Q: The target is an anti-sigma factor antagonist from Acetobacteraceae: MDLAFETLPSGALCIALTGRLDITGASAVELRFTALAAGHKAVVVDMDGVEFMASMGLRLLVMAARAANSKGGRLVLWRPRPVVADVITTSGLDALLPMVTELSEAESRVQA

The starting binder is a nanobody: EVQLVESGGGLVQAGGSLRLSCVASGIGANLDLMAWYRQPPGNERDWVATILGDVEVYADSVKGRFTVSRDNAKNTLYLQMNSLEPEDTATYYCWDVDRDIWGQGTLVTVSS

Co-folded model of the target and the binder:
Amino acid sequence: MDLAFETLPSGALCIALTGRLDITGASAVELRFTALAAGHKAVVVDMDGVEFMASMGLRLLVMAARAANSKGGRLVLWRPRPVVADVITTSGLDALLPMVTELSEAESRVQA
Amino acid sequence: EVQLVESGGGLVQAGGSLRLSCVASGIGANLDLMAWYRQPPGNERDWVATILGDVEVYADSVKGRFTVSRDNAKNTLYLQMNSLEPEDTATYYCWDVDRDIWGQGTLVTVSS
């Protein structure tokens, strides 16, 4: 599991995750992901590189989204693969983890 | 190898209460990410509630009336259902989201 980040032209932070968000993968990026998400009000998580996600990965994302919301900010997931999107939707967690396919929509949602 | 067994269903009058149980057994059983679904007669399964660590989320139709909880010492997931309505009549299933394992269901019938 790898983590890269950049600031988008809108000022939003984009965090790109690549690999598997299982117990090992989530633990490997937890401190960096949490610190980056906590330091910004507008966060887009690029999920295109995430091949698989288990409960530890979901917990990491949900905790970051809740932390952002508590500060008046927002976190959205951009382009999760179908297998990942299905888990979020069928577990009812999509209310906490909004998912979009277009970057422009992701930027709009995190600036609202 | 992990098995889920629901119990606690039955016939109850509108306004009544029931507590459903879902017992998880087998090597590797855990209750970190669990959901309740229900299937009304002649309809598809609908999401009811999810528990992920300390986070609980509920469908709008049951929010304020239903509470999900667990007892890790007993490997048991609970669904406390209060202020039951005839529309709550369904077979209730527990779902281990990570393992994609479902219980066999327990029937709840709410009479007017």
């Amino acid at each position: 599991m790898d983590l890269a980040f950049e600031t988008l032209p809108s000022g939003a932070l984009c965090i790109a995750l690549t690999g598997r968000l299982d117990i090992t993968g989530a633990s490997a990026v937890e401190l960096r992901f949490t610190a980056l998400a906590a330091g910004h009000k507008a966060v887009v998580v690029d999920m295109d590189g995430v091949e698989f996600m288990a409960s530890m990965g979901l917990r990491l994302l949900v905790m970051a989204a809740r932390a952002a919301n508590s500060k008046g900010g927002r976190l959205v997931l951009w382009r999760p693969r179908p297998v990942v999107a299905d888990v979020i939707t069928t577990s009812g967690l999509d209310a906490l983890l909004p998912m979009v396919t277009e970057l422009s929509e992701a930027e709009s949602r995190v600036q609202a | 190898e992990v098995q889920l067994v629901e119990s606690g269903g039955g016939l109850v009058q509108a306004g009544g209460s029931l507590r459903l149980s879902c017992v998880a057994s087998g090597i590797g059983a855990n209750l970190d990410l669990m959901a309740w679904y229900r299937q009304p007669p002649g309809n598809e399964r609908d999401w009811v509630a999810t528990i992920l660590g300390d986070v609980e989320v509920y469908a709008d139709s049951v929010k304020g009336r239903f509470t999900v909880s667990r007892d890790n010492a007993k490997n048991t997931l609970y669904l406390q259902m209060n202020s039951l309505e005839p529309e709550d009549t369904a077979t209730y299933y527990c779902w281990d989201v990570d393992r994609d394992i479902w219980g066999q269901g327990t029937l709840v019938t709410v009479s007017s």

How does it sit?

A: Numbering sequentially along each chain, the binder's CDR2 residues Leu52, Val55 and Val57 cover target Leu58, Arg59, Val62, Arg66, Leu93 and Leu96. Binder Tyr37, Trp47, Thr50 and Trp95 meet the target's Thr90 to Gly92 stretch. Binder Asp32, Leu33 and Asp98 surround target Ser55, and Asp32 forms a salt bridge with target Arg59. All structures and binding effects here come from computation, not experiment. Each mutant is built on and compared with the baseline, the best design so far.

Q: Does L52W, in CDR2, improve binding?

A: No, predicted binding declines sharply. Leu52 rests against target Leu58 and Arg59, but with tryptophan no reliable pose emerges. The large ring probably cannot fit against this helix.

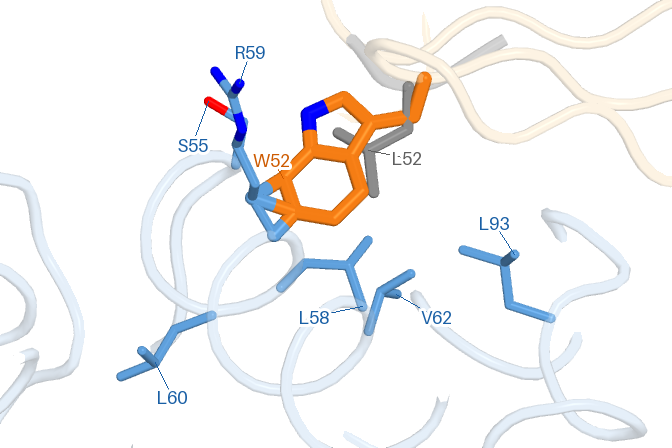
L52W near target Leu58, Arg59 and Val62, with the old side chain gray, the new one orange and target residues blue. Each close-up shows one of several predicted models, with close polar atoms joined by dashes; the text follows the consensus of the predictions, so the two can differ.

Q: Does W95Q, in CDR3, reduce affinity?

A: Yes, predicted affinity falls steeply. Trp95 lies against target Thr90, and the mutant cannot be placed with confidence. A flexible, polar glutamine presumably cannot replace that broad aromatic surface.

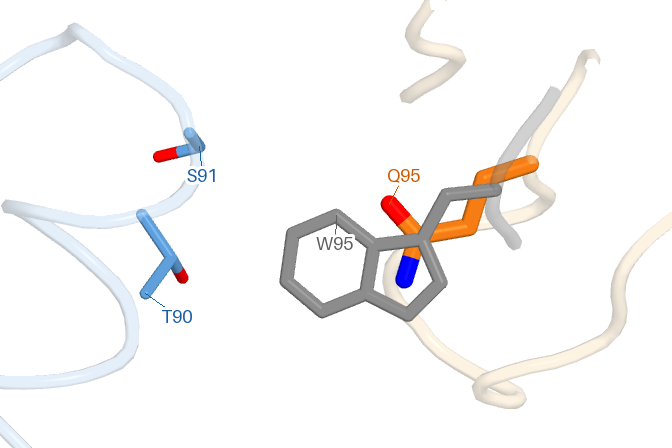
W95Q beside target Thr90 and Ser91.

Q: Does V97I, also in CDR3, make it bind better?

A: No, modelled binding stays about the same. Val97 grazes target Val87 and Ser91. The longer isoleucine sits more snugly on Ser91, but binder Asp32 loses its hydrogen bond to target Ser55, perhaps cancelling the gain. Valine stays.

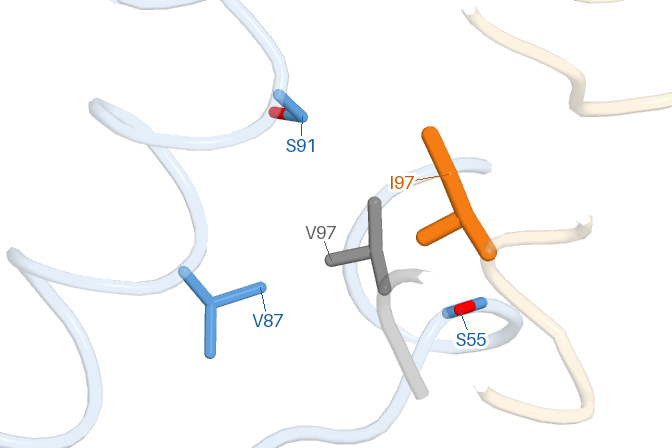
V97I among target Ser55, Val87 and Ser91.

Q: Does G53W/E56F, in CDR2, loosen the hold?

A: No, the predicted hold becomes firmer, and this is the new baseline. Gly53 only brushes target Arg59, whereas tryptophan covers Ser55, Met56 and Arg59 and hydrogen-bonds to Ser55. Binder Glu56 has no lasting contact, and phenylalanine just reaches target Arg66. Binder Asp54 gains a salt bridge to target Arg59, while Asp32 and Asp98 give up contacts with target Ser55. The added burial plausibly helps, but this mutant cannot separate the substitutions.

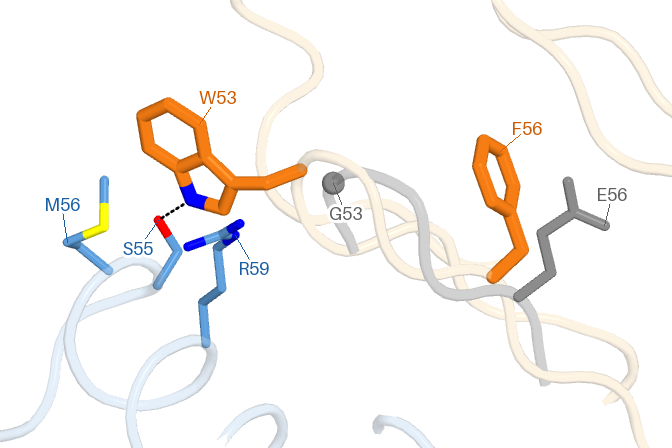
G53W/E56F with target Ser55, Met56 and Arg59.

Q: Is L52W likely to strengthen binding on this baseline?

A: No, it is predicted to weaken it greatly. Leu52 now nestles among target Ser55, Leu58, Arg59 and Val62, and tryptophan again leaves the pose uncertain, suggesting too little room.

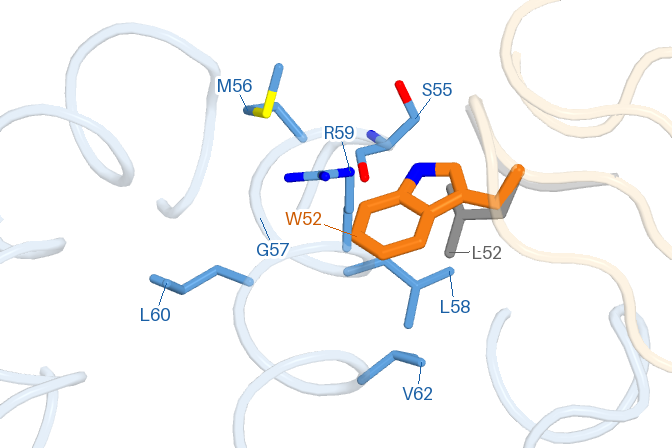
L52W laid onto the earlier design's pose, near target Ser55, Leu58, Arg59 and Val62.

Q: Does T50Q/V97T improve on the baseline?

A: No, computed binding drops sharply, with no dependable pose. In CDR2, Thr50 touches target Ser91 and hydrogen-bonds to its backbone, while Val97 skims target Val87 and Ser91. Glutamine may be too long for that bond, or threonine too polar at 97; either could be responsible.

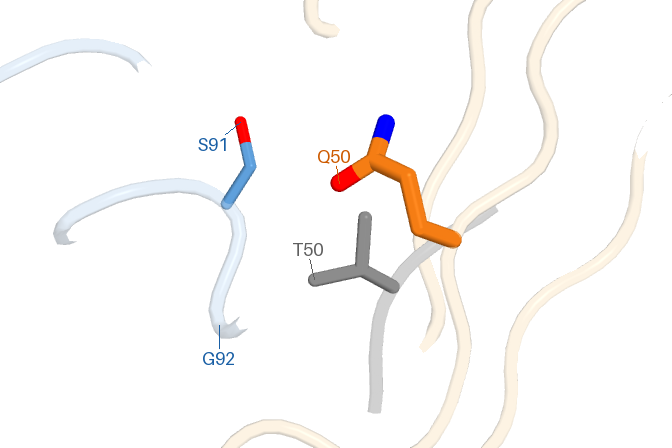
T50Q beside target Ser91 and Gly92.

Q: Does V55W/F56E reduce affinity?

A: Yes, predicted affinity is much lower. Binder Val55 touches target Val62, and tryptophan spreads further, onto Arg66, Leu93 and Leu96. Glutamate at 56 loses the light touch on target Arg66. Binder Leu33 and Asp98 gain contacts, but the Asp54 salt bridge goes, as does packing of Leu52 on target Ser55 and Val57 on target Leu93. The ring may displace its neighbours, though losing phenylalanine could also matter.

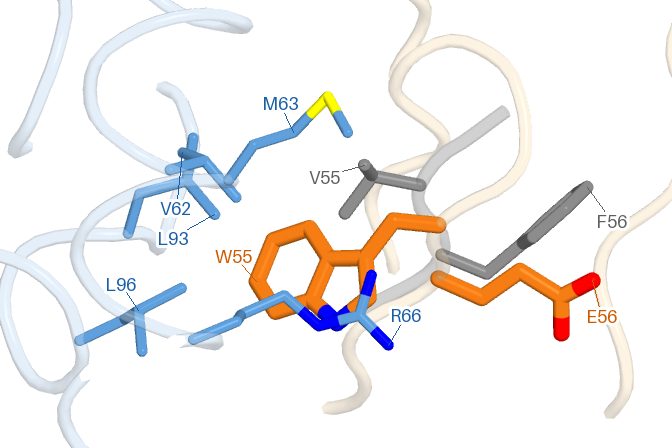
V55W/F56E with target Val62, Arg66, Leu93 and Leu96.

Q: Does V55Q make it bind better?

A: Yes, predicted binding goes up, and Gln55 joins the baseline. It keeps valine's contact with target Val62, adds Met63 and hydrogen-bonds to Arg66. Glutamine seems suited to this mixed surface, with a nonpolar stem for packing and an amide for the arginine.

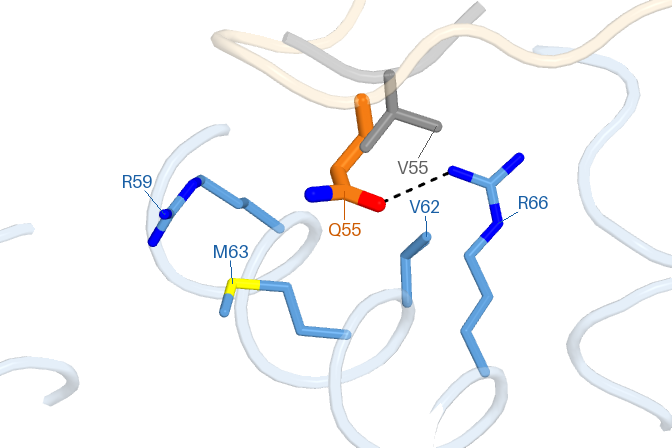
V55Q with target Val62, Met63 and Arg66.

Q: Does N30R/L52W loosen the hold?

A: Yes, the modelled hold is greatly reduced, and the placement is uncertain. Asn30, in CDR1, has no stable target contact to lose. Replacing Leu52 is probably enough to explain the result, so little is learned about arginine.

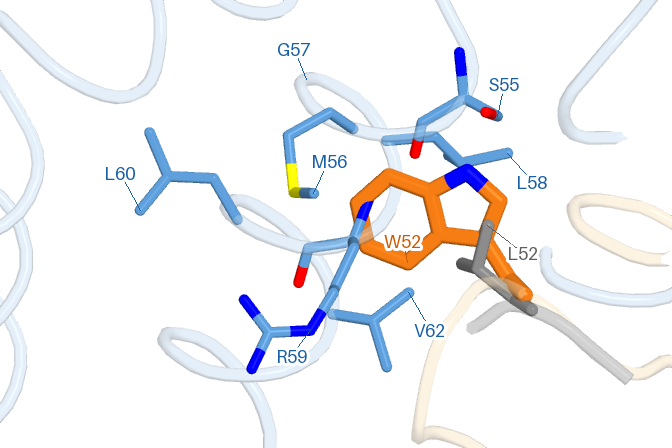
L52W laid onto the earlier design's pose, beside target Ser55, Leu58 and Arg59.

Q: Is L52G/V97L likely to strengthen binding?

A: No, it is expected to be far weaker, with no trustworthy pose. Glycine removes the side chain lying between target Leu58, Arg59 and Val62, probably leaving a hollow. Leucine replaces a valine that only skims target Ser91, and its share is unknown.

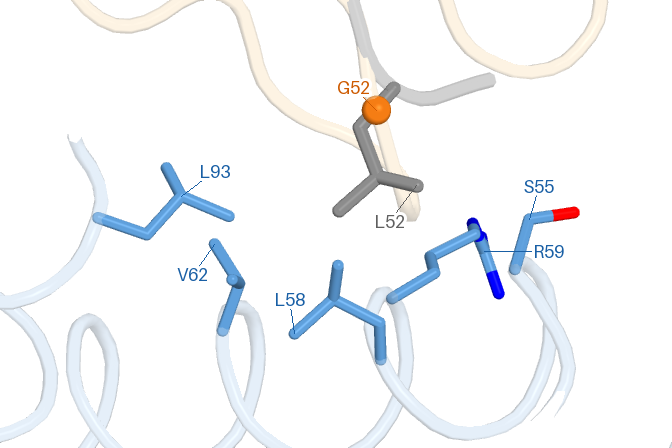
L52G laid onto the earlier design's pose, near target Leu58, Arg59 and Val62.

Q: Does L33G/L52W improve binding?

A: No, predicted binding declines steeply, and no clear pose forms. Leu33, in CDR1, leans on target Ser55, as Leu52 does. Any space freed by glycine apparently cannot accommodate tryptophan at 52.

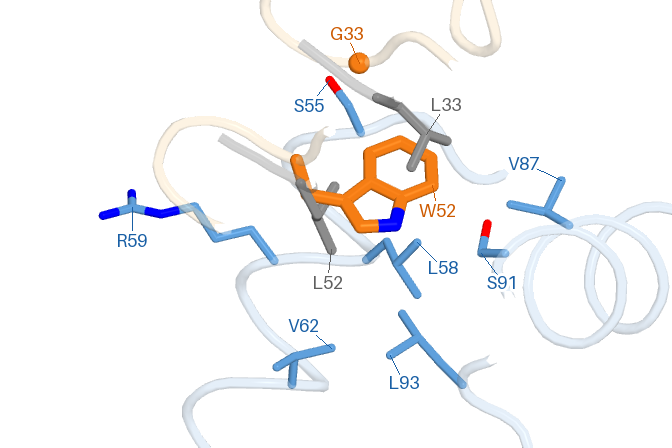
L33G/L52W with target Ser55, Leu58 and Arg59.

Q: Does L33T reduce affinity?

A: Yes, computed affinity decreases. Threonine still touches target Ser55, and binder Asp98 gains a hydrogen bond there. However, binder Thr50 loses packing on target Ser91, and Leu52 on target Ser55 and Val62. The branched, polar side chain may unsettle its neighbours.

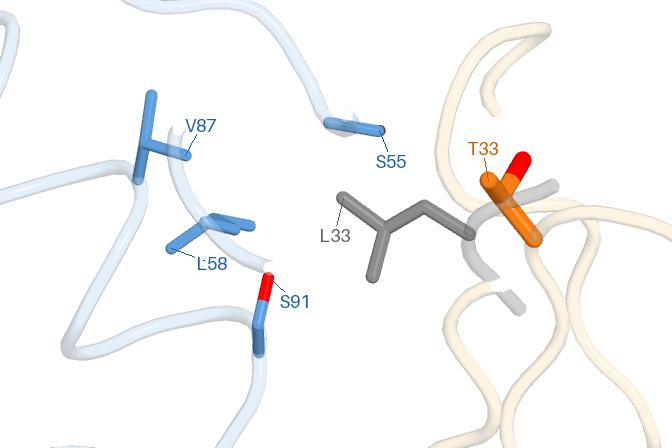
L33T near target Ser55, Leu58 and Ser91.

Q: Does L52W alone make this baseline bind better?

A: No, it is predicted to bind far worse. Leucine's fit against the target helix again gives way to an unresolved pose, so Gln55 does not appear to ease the crowding.

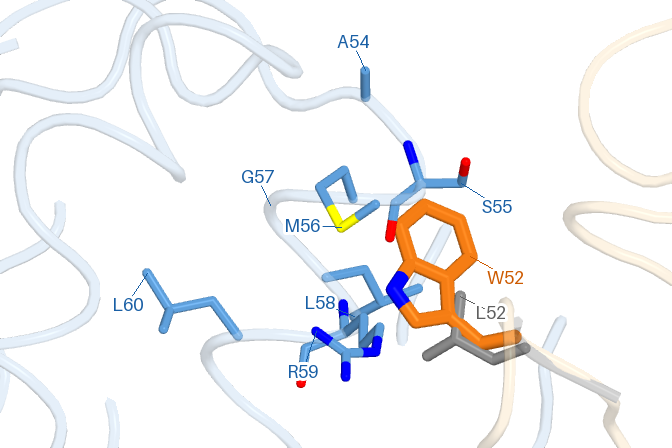
L52W laid onto the earlier design's pose, along target Ser55, Leu58 and Arg59.

Q: Does V57L, in CDR2, loosen the hold?

A: Yes, the predicted hold is reduced. Leucine keeps valine's contact with target Leu93 and reaches Arg66, but binder Thr50 loses packing on target Ser91. The extra length may nudge this strand out of position.

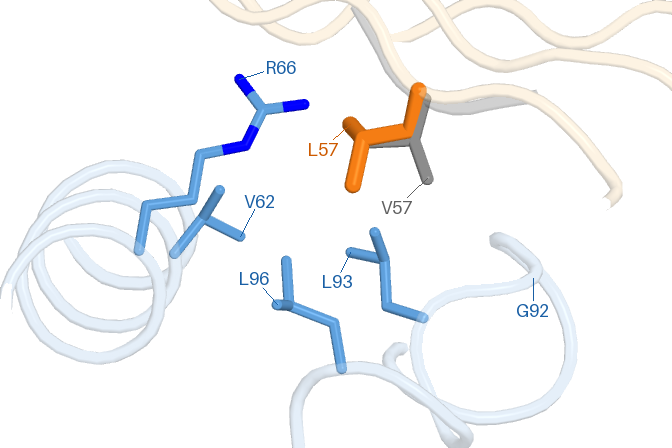
V57L among target Arg66, Leu93 and Leu96.

Q: Is W53G likely to strengthen binding?

A: No, predicted binding is much weaker. Without the ring's cover over target Ser55, Met56 and Arg59 and its hydrogen bond to Ser55, no convincing pose remains. This isolates Trp53 as important in this baseline, although the starting design docks with glycine there.

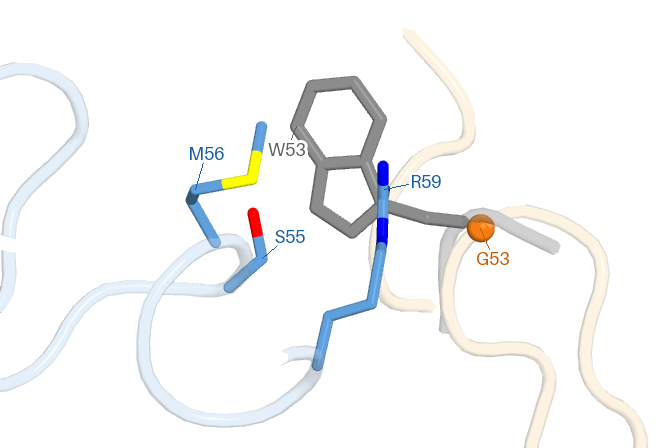
W53G beside target Ser55, Met56 and Arg59.

Q: Does L52W/Y58I improve binding?

A: No, modelled binding falls sharply, and the pose is doubtful. Binder Tyr58, in CDR2, makes no persistent target contact, so disturbing Leu52's packing is the likelier cause.

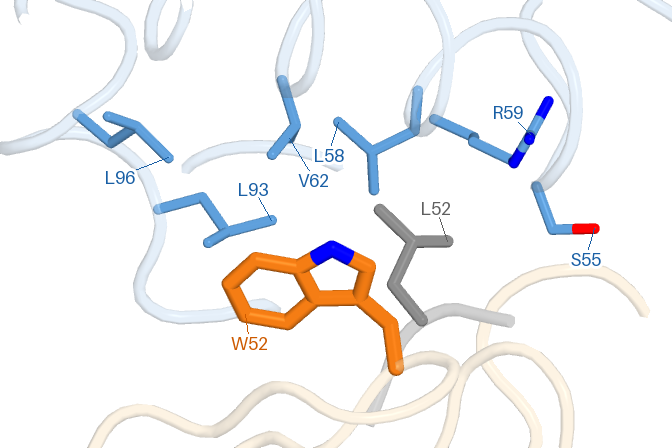
L52W near target Leu58, Arg59 and Val62.

Q: Does L33G/D100T reduce affinity?

A: No, predicted affinity increases, and both substitutions enter the baseline. Glycine keeps only a faint contact with target Ser55, and CDR3 position 100 stays clear of the target as either residue. Binder Trp53 now reaches target Ile23, Val97 settles on target Ser55, and Asp98 hydrogen-bonds to that serine's backbone. Binder Thr50 and Leu52 lose some packing. Glycine may let the loops close in, but removing a negative charge could contribute too.

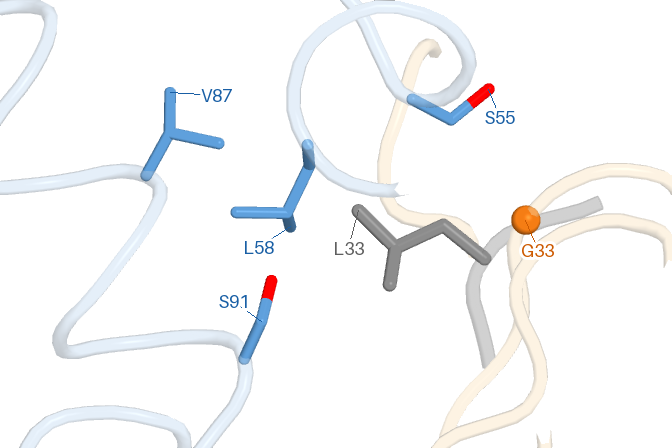
L33G near target Ser55, Leu58 and Ser91.

Q: Does G33D/F56A make it bind better?

A: No, it is predicted to bind far worse. Aspartate goes beyond glycine's faint touch, packing on and hydrogen-bonding to target Ser55 and forming a salt bridge with Arg59. Alanine keeps Phe56's backbone hydrogen bond to target Arg66. Binder Leu52 regains target Val62 but loses Ser55, and Trp53 leaves target Ile23 and Met56. Aspartate may be costly to bury, or the lost phenylalanine ring may matter.

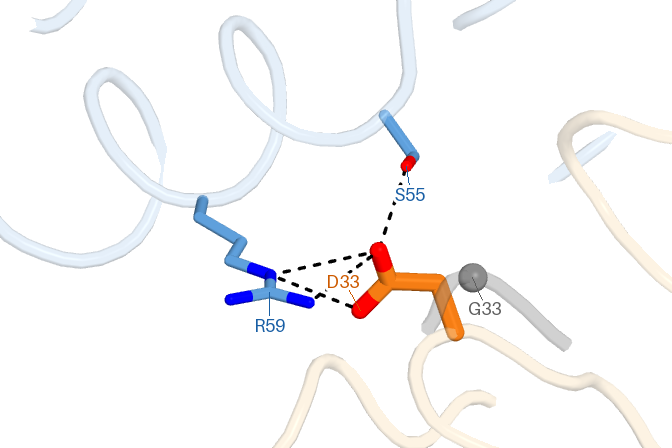
G33D with target Ser55 and Arg59.

Q: Which design is best overall?

A: The one carrying L33G/G53W/V55Q/E56F/D100T, which has a confidently modelled interface and far better predicted binding than the start: EVQLVESGGGLVQAGGSLRLSCVASGIGANLDGMAWYRQPPGNERDWVATILWDQFVYADSVKGRFTVSRDNAKNTLYLQMNSLEPEDTATYYCWDVDRTIWGQGTLVTVSS

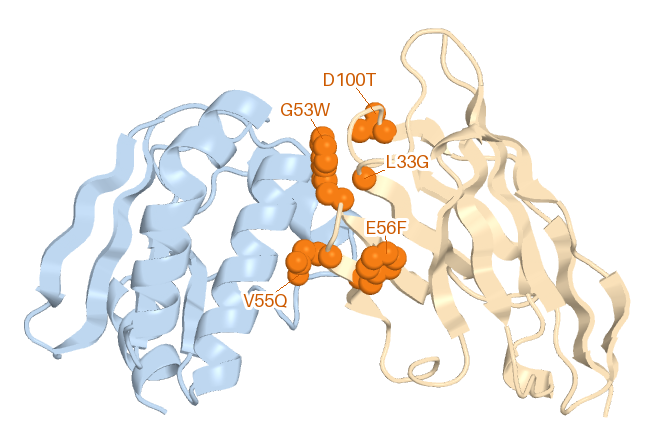
The final complex, with the target pale blue, the binder pale orange and side chains that differ from the start as orange spheres.

Q: What does this target want from a binder?

A: The predictions favor a close-fitting CDR2: leucine at 52 against target Leu58 and Arg59, tryptophan at 53 over target Ile23, Met56 and Arg59, and aspartate at 54 paired with that arginine. They favor glutamine at 55, spanning target Val62, Met63 and Arg66, and compact valine at 57 on target Leu93 and Leu96.

Binder Tyr37, Trp47, Thr50 and Trp95 hold the target's Thr90 to Gly92 stretch through backbone hydrogen bonds and packing, while Val97 and Asp98 meet target Ser55. Gly33, Phe56 and Thr100 belong to the favored design, though none is shown to help alone.

The predictions argue against tryptophan at 52, losing the rings at 53 or 95, leucine at 57 and threonine at 33. Glycine at 52, tryptophan at 55, glutamine at 50 and aspartate at 33 are suspect, but appear only in paired substitutions. Extra contacts at one position seem to be a poor trade when neighbouring residues lose theirs.